A phenylalanine sits on a helical stretch of the target, a HECT domain-containing protein from Clupeocephala, with acidic residues on one side of it and a tryptophan and a methionine on the other. The binder was a nanobody of 114 residues, and both chains are numbered sequentially as shown.

Target sequence: MLVASRNDIRGLFDVKWSPQGSNKREQEEDTIFLWEWWLMSIENNELDVTFEELLVFVAGADSVPPLGFSHNCEIQFYDQDPGSNRIPYSSTCALILYLPRSITEEAMFKDLMQMAIKGSVGFGKV

Starting nanobody: QVQLVETGGGLVQPGGSLRLSCTASGFSFDKSSWTWYRQAPGKQRELVAVISKSGGNQNYTDSVRGRFTISRDNTKNMVYLQMNSLKPEDTAVYYCNVLAKQSWGQGTQVTVSS

Structure prediction before any mutation:
């Protein structure tokens, strides 16, 4: 079963924001802009990633269960160390997707998400 | 809590144009990215367009690319959706939203019919 739209996916996530007006909050909003752009690109069939693959990455399931997940998935953020390109990761037990602060380029965000999702599919998952 | 007000909807003939407007209160308008969504009868709400904080970057769903333009005026605290070459399939309630999940406003109805 295909996920019908990006709005179905967006509705599954709550963002854990830093306080309004903080530097971290501004960086997080930049990341979420790219997240929305990325979801739109998936729906437009512009990427080699599907919404089902995203759900497997975050939740370990390729569709939303009939009774829903135990709780909404959550987006949390991490800081990159200088000179590091740590890729996004997830905790499927906690239903948390971790995205980097301080990313401003949509092409970089796209590449990092693809590496994270494709690197987790089919084997080596935890 | 953010309060969202969408305006500018109406009845228009195919090929016509409308300009939707959105305002919000309860947060810093000029520091937020904005989106437009729409929901047609019997369908799920779908993302239509997204615009960055500065207004320098925008993206659109394929069905509206080239016909719709999202824009913002931070001096007036307004986000707009210019809709040209309207088609019957654009008929929906249109909602604006600030980045990330939040409560929805009442939206503004757009009806494209001859």
């Amino acid at each position: 079963m295909l996920v019908a739209s990006r709005n179905d996916i967006r509705g599954l996530f709550d963002v854990k924001w830093s306080p309004q007006g903080s530097n971290k909050r501004e960086q997080e909003e930049d990341t979420i802009f790219l997240w929305e752009w990325w979801l739109m690109s998936i729906e437009n069939n512009e990427l080699d990633v599907t919404f089902e693959e995203l759900l497997v990455f975050v939740a370990g399931a390729d569709s939303v269960p009939p009774l829903g997940f135990s709780h909404n998935c959550e987006i949390q953020f991490y800081d990159q160390d200088p000179g590091s390109n740590r890729i996004p990761y997830s905790s499927t037990c906690a239903l948390i997707l971790y995205l980097p602060r301080s990313i401003t380029e949509e092409a970089m965000f796209k590449d990092l998400m693809q590496m994270a999702i494709k690197g987790s599919v089919g084997f080596g998952k935890v | 809590q953010v309060q969202l007000v969408e305006t500018g909807g109406g009845l228009v003939q195919p090929g016509g144009s409308l300009r939707l407007s959105c305002t919000a209160s309860g947060f810093s308008f000029d520091k937020s990215s904005w989106t437009w969504y729409r929901q047609a009868p019997g369908k799920q709400r779908e993302l239509v367009a997204v615009i960055s904080k500065s207004g320098g970057n925008q993206n659109y769903t394929d069905s509206v690319r080239g016909r719709f333009t999202i824009s913002r005026d931070n001096t007036k605290n307004m986000v707009y959706l210019q809709m040209n070459s309207l088609k019957p399939e654009d008929t929906a309630v249109y909602y604006c939203n600030v980045l990330a999940k939040q409560s929805w406003g009442q939206g503004t109805q757009v009806t494209v019919s001859s």

Every structure and outcome here was computed, and none was measured in an assay. Each variant changed one nanobody residue and was compared with the parent, the best design up to that point. The first parent was the starting nanobody, which the model could not place reliably on the target.

## Variant 1: S32→T

For S32→T in CDR1, the model expected binding to fall. Threonine keeps the hydroxyl of serine and adds a methyl group. Neither version of the nanobody had a dependable position on the target, so there were no contacts to explain the drop, and S32 stayed.

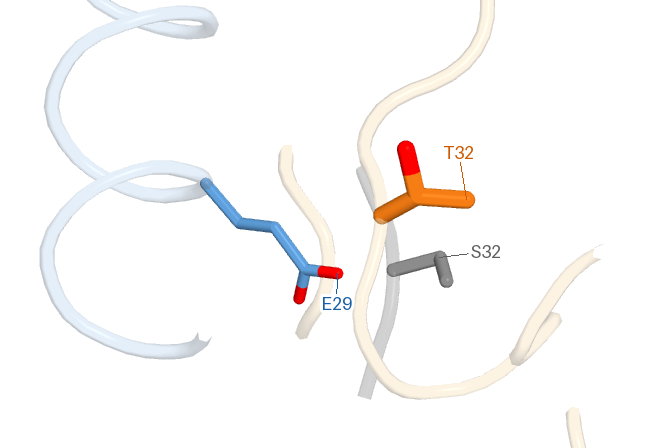
S32→T near target E29, with the old side chain in gray, the new one in orange and target residues in blue. Dashes in these pictures mark polar contacts in a single prediction; only those that persist from model to model count as bonds in the text.

## Variant 2: N57→I

With N57→I in CDR2, the nanobody was predicted to bind the target more readily. It now settled into a defined position, with I57 resting against target F33 and E106. A branched hydrocarbon suits the face of an aromatic ring, and this fit may have helped anchor the loop. The variant became the parent.

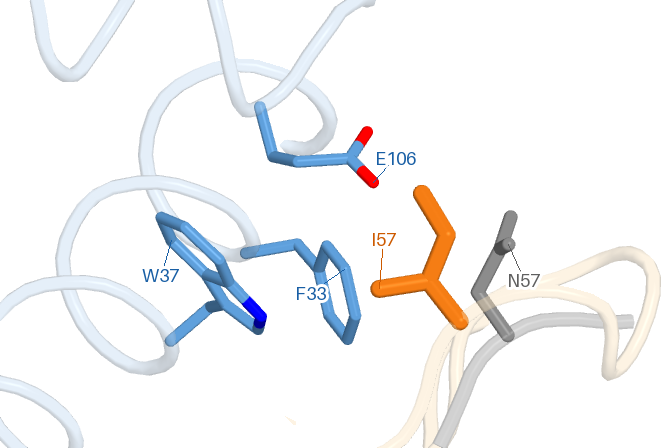
N57→I beside target F33, W37 and E106.

## Variant 3: I57→W

The modelled grip of the I57→W variant loosened sharply. Isoleucine had touched target F33 and E106, but with tryptophan the model could no longer place the nanobody with confidence. An aromatic neighbour does not always welcome another ring, and the rigid indole was probably too large for this space. I57 was kept.

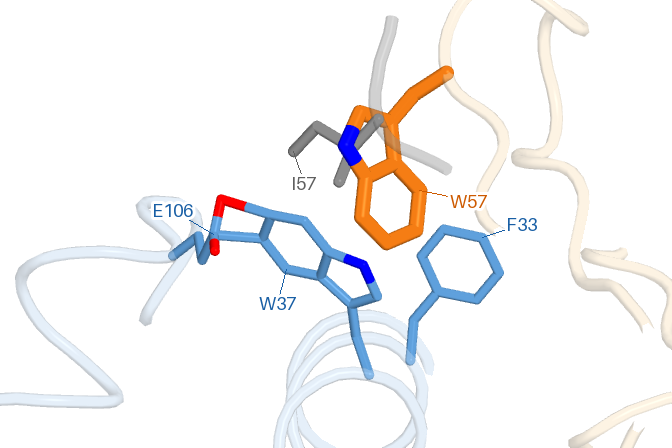
I57→W with target F33, W37 and E106.

## Variant 4: K53→H

Grafting K53→H onto the parent greatly weakened its predicted grip. This CDR2 lysine had formed a salt bridge with target D30, whereas the histidine variant had no reliable binding position. A stiff, mostly neutral ring may have been hard to fit beside that carboxylate, although one variant could not separate shape from charge. Lysine stayed.

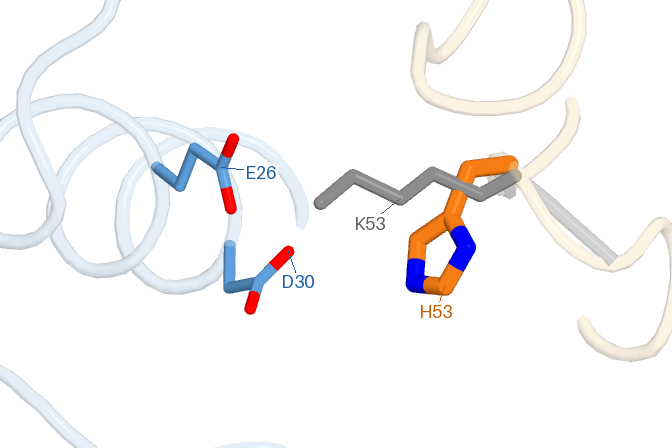
K53→H laid onto the parent's pose, with target E26 and D30.

## Variant 5: L99→Y

Modelling suggested that, upon L99→Y in CDR3, the nanobody lost much of its affinity. Leucine had nestled against target I32, F33 and E36, and with tyrosine the whole arrangement became uncertain. A long, flat ring tipped with a hydroxyl probably did not fit a spot that had held a compact aliphatic group. The change was dropped.

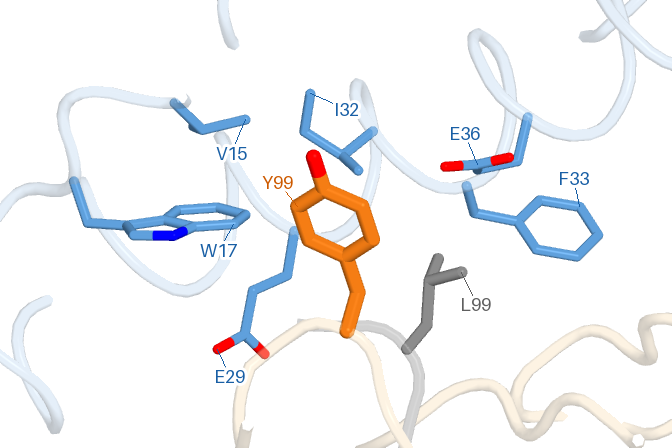
L99→Y overlaid on the parent's pose, among target V15, W17, E29, I32, F33 and E36.

## Variant 6: S33→H

For S33→H in the nanobody's CDR1, the model expected binding to rise steeply. Serine had touched only the target's F33. Histidine kept that contact, reached target E29 and D30, and formed a hydrogen bond with D30. Nearby, nanobody K53 gained a second salt bridge, to target E26.

An imidazole can both lie against an aromatic ring and donate a hydrogen bond, which likely suited this border between nonpolar and acidic surface. The new parent carried H33 and I57.

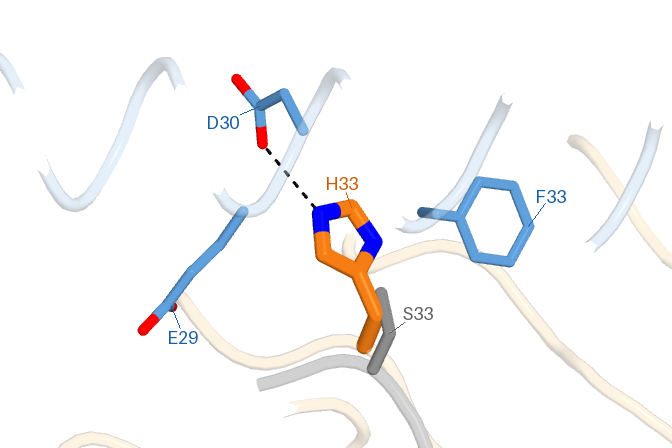
Nanobody S33→H next to target E29, D30 and F33.

## Variant 7: K53→R

Carrying K53→R, the nanobody was predicted to bind about as before. Arginine preserved both salt bridges, to target E26 and D30, and also leaned against E26. One long, flexible cation apparently stood in for the other, and the extra contact brought no clear benefit. The parent kept K53.

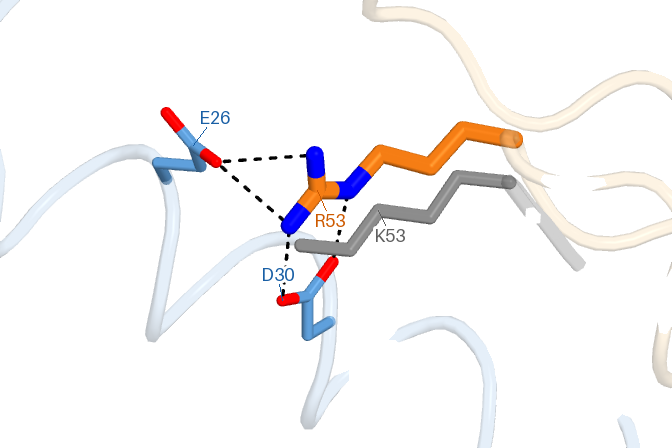
K53→R beside target E26 and D30.

## Variant 8: S52→K

The computed grip of the S52→K variant loosened greatly. Like the serine it replaced in CDR2, lysine touched target F33, and it added a hydrogen bond to the backbone of target T104. However, nanobody I57 lost contact with target F33 and E106, and nanobody V50 lost target M40.

The larger side chain seems to have displaced its neighbours, costing more than the new bond returned. Serine stayed.

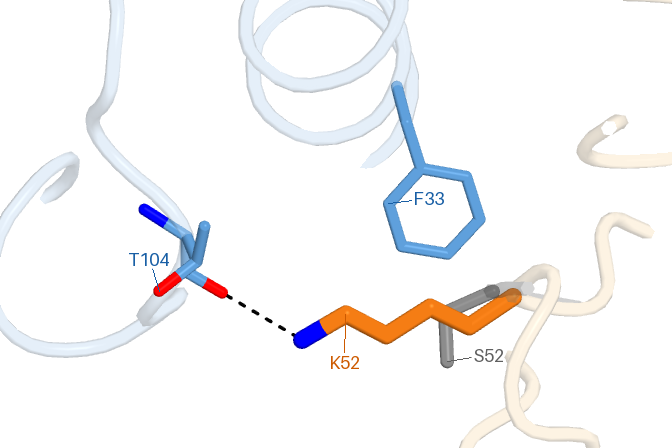
S52→K with target F33 and T104.

## Variant 9: I57→E

Introducing I57→E into the parent left its predicted grip essentially unchanged. In this parent, isoleucine touched target F33, W37 and E106. Glutamate held on to both aromatic residues but lost E106, and nanobody N59 lost its hydrogen bond to target S41.

The methylene groups of glutamate may have supplied enough nonpolar surface, so the position did not strictly need a hydrophobic residue. With no gain, I57 remained.

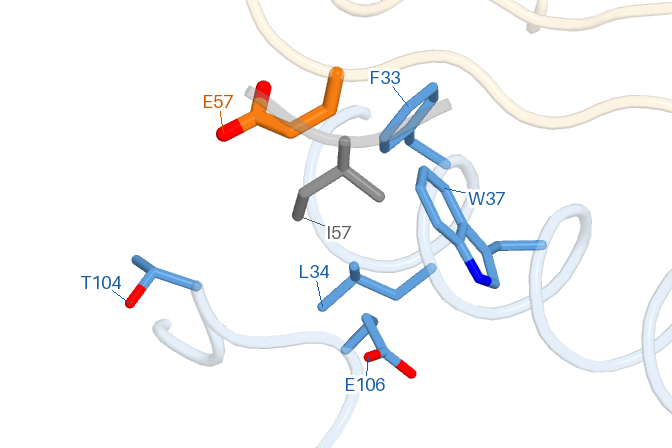
I57→E among target F33, L34, W37, T104 and E106.

## Variant 10: K31→L

Modelling suggested that K31→L in CDR1 cost the nanobody much of its affinity. Lysine had only grazed target E26, yet the leucine variant could not be placed with any certainty. So faint a contact did not explain so large a loss. Perhaps the positive charge helped near the acidic surface, or the loop needed a polar residue here. K31 was retained.

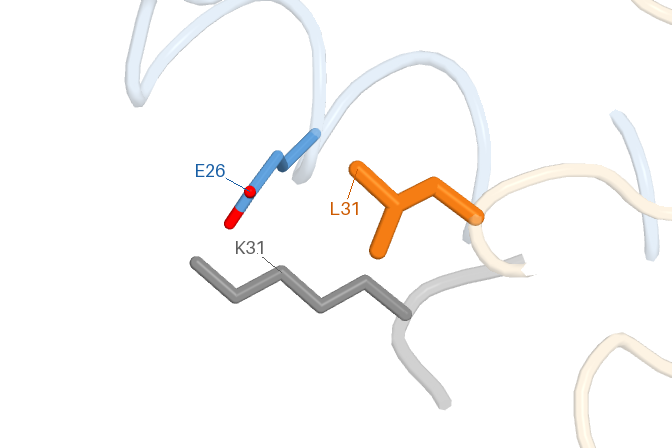
K31→L near target E26.

## Variant 11: K53→L

For K53→L, the model expected binding to fall steeply. Lysine had bridged target E26 and D30, and with leucine the nanobody no longer had a well-defined position. Leucine offers carboxylates neither a charge nor a hydrogen bond, and it probably kept water away from them without giving anything back. The parent was unchanged.

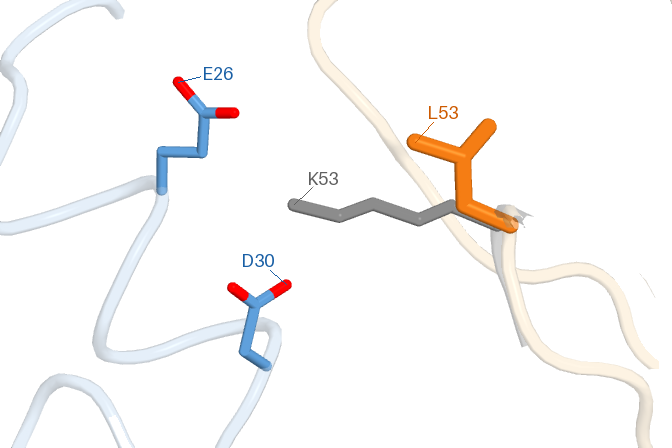
K53→L superimposed on the parent's pose, with target E26 and D30.

## Variant 12: H33→D

With H33→D, the nanobody was predicted to bind far less readily. Aspartate still touched target F33 but gave up histidine's contacts with target E29 and D30, including the hydrogen bond. The salt bridge from nanobody K53 to target E26 also disappeared.

These were the very interactions that had arrived with histidine. Aspartate is shorter, cannot ordinarily donate a hydrogen bond, and was likely repelled by the target's acids. H33 stayed.

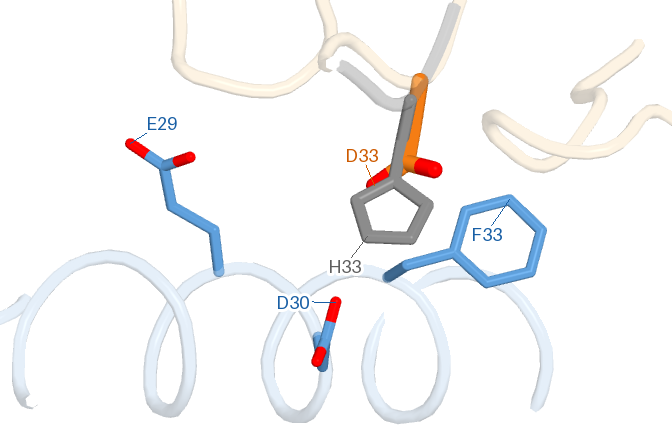
Nanobody H33→D facing target E29, D30 and F33.

## Variant 13: N59→L

The predicted grip of the N59→L variant loosened markedly. This CDR2 asparagine had lain against target W37 and M40 while hydrogen bonding to S41 and the backbone of W37. Leucine touched target F33, E36, W37 and M40 but made neither bond.

Elsewhere, nanobody V50 lost target M40, I57 lost target W37, and the backbone of Y60 lost its hydrogen bond to target N44. Broader nonpolar contact apparently could not replace an amide that helped align the strand, and N59 was kept.

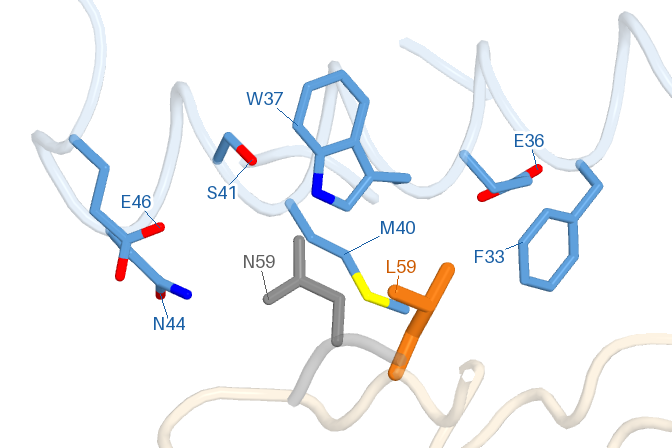
N59→L with target F33, E36, W37, M40, S41, N44 and E46.

## Variant 14: L99→I

Grafting L99→I onto the parent improved its modelled grip. Isoleucine kept leucine's contacts with target I32, F33 and E36, and added E29. The two residues are the same size, but isoleucine branches closer to the backbone. Together with the tyrosine result, this suggested a spot that favoured a compact aliphatic group and was sensitive to its shape. I99 joined H33 and I57 in the parent.

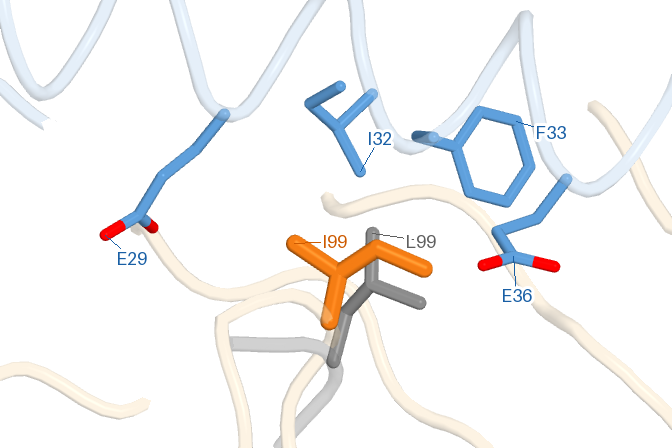
L99→I among target E29, I32, F33 and E36.

## Variant 15: N59→I

Modelling suggested that, upon N59→I, the nanobody lost a great deal of affinity. Isoleucine touched target F33, W37 and M40, but asparagine's hydrogen bonds to S41 and the W37 backbone were gone. Nanobody V50 again parted from target M40, and I57 from target W37. Different branching did not help, which pointed to the missing amide as the likely cause. The change was discarded.

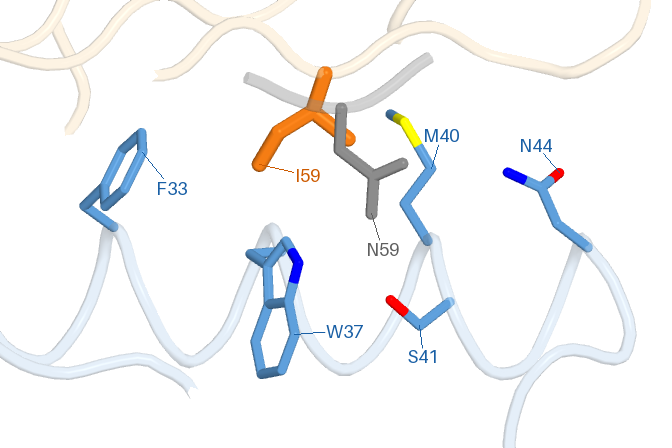
N59→I beside target F33, W37, M40, S41 and N44.

## Variant 16: K53→N

For K53→N, the model expected binding to hold. Asparagine lost both salt bridges and only brushed target D30, while nanobody K31 came to rest against target E26, perhaps compensating.

A positive charge at position 53 was therefore not essential in this parent. Across the variants, the position seemed to accept a flexible cation or a small polar amide, but not a ring or a branched hydrocarbon. The parent kept lysine.

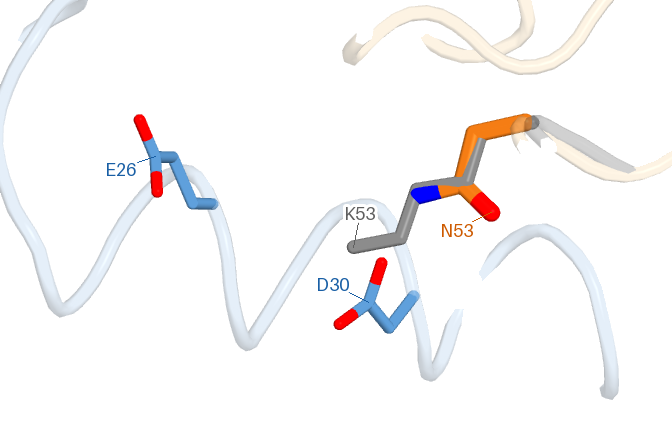
K53→N with target E26 and D30.

## Variant 17: N59→V

Bearing N59→V, the nanobody was predicted to bind much less readily. Valine still touched target W37 and M40 but lacked both of asparagine's hydrogen bonds, and nanobody I57 lost target W37. A new hydrogen bond from nanobody T61 to target R6 did not make up the difference. Since even a small aliphatic residue fared poorly, polarity probably mattered more here than size. N59 stayed.

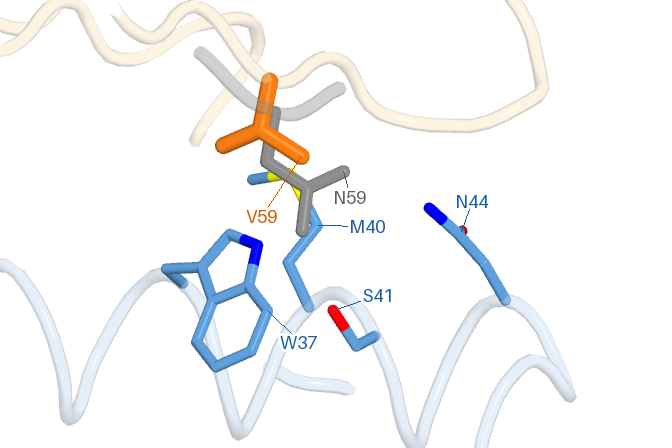
N59→V near target W37, M40, S41 and N44.

## Variant 18: S52→T

The computed grip of the S52→T variant loosened sharply. Threonine touched target F33 as serine had, but nanobody I57 lost target F33 and E106, and nanobody N59 lost its bond to the backbone of target W37. Lysine at this position had dislodged I57 in the same way, suggesting that there was no room even for an extra methyl group. S52 was retained.

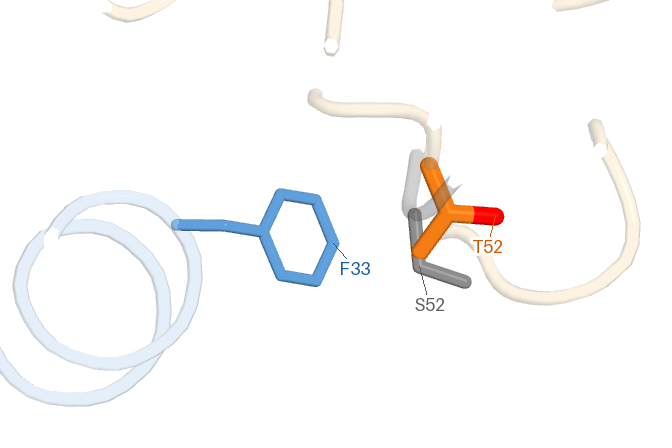
S52→T beside target F33.

## What this target wants from a binder

The best design was variant 14, which combined S33→H, N57→I and L99→I. It had a confidently modelled interface and was predicted to bind far better than the starting nanobody.

Final nanobody: QVQLVETGGGLVQPGGSLRLSCTASGFSFDKSHWTWYRQAPGKQRELVAVISKSGGIQNYTDSVRGRFTISRDNTKNMVYLQMNSLKPEDTAVYYCNVIAKQSWGQGTQVTVSS

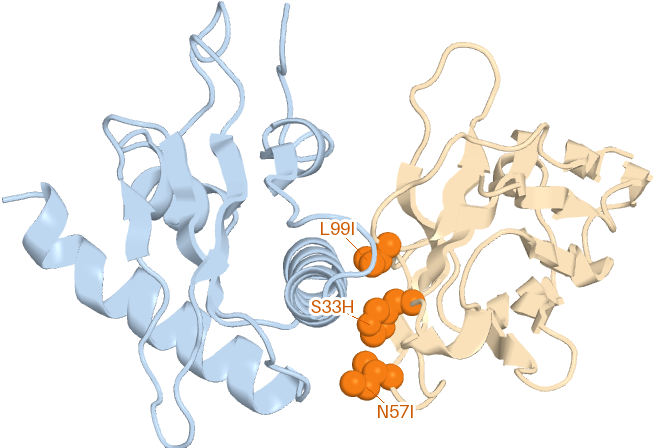
The final complex, with the target in pale blue, the nanobody in pale orange and the side chains that differ from the start as orange spheres.

The predictions favoured a close fit around target F33, which was touched by nanobody H33, V50, S52, I57 and I99. They preferred a small serine at 52, isoleucine over leucine at 99, and a medium-sized side chain at 57, where glutamate did about as well as isoleucine.

Facing target E26, E29 and D30, they favoured histidine at nanobody position 33, lysine at 31, and lysine, arginine or asparagine at 53. Beside target W37 and S41, they favoured the hydrogen-bonding amide of nanobody N59. Other nanobody contacts went untested: A100 against target W17 and E29, and, in the framework, L47 against target R10 and M40, backbone hydrogen bonds from Y60 and D62 to target N44, and a salt bridge from R65 to target E46.

The predictions argued against large aromatic rings at nanobody positions 57 and 99, added bulk at 52, an acid at 33, histidine at 53, and aliphatic residues at 31, 53 and 59. They favoured changes that added contacts while leaving the neighbouring ones intact.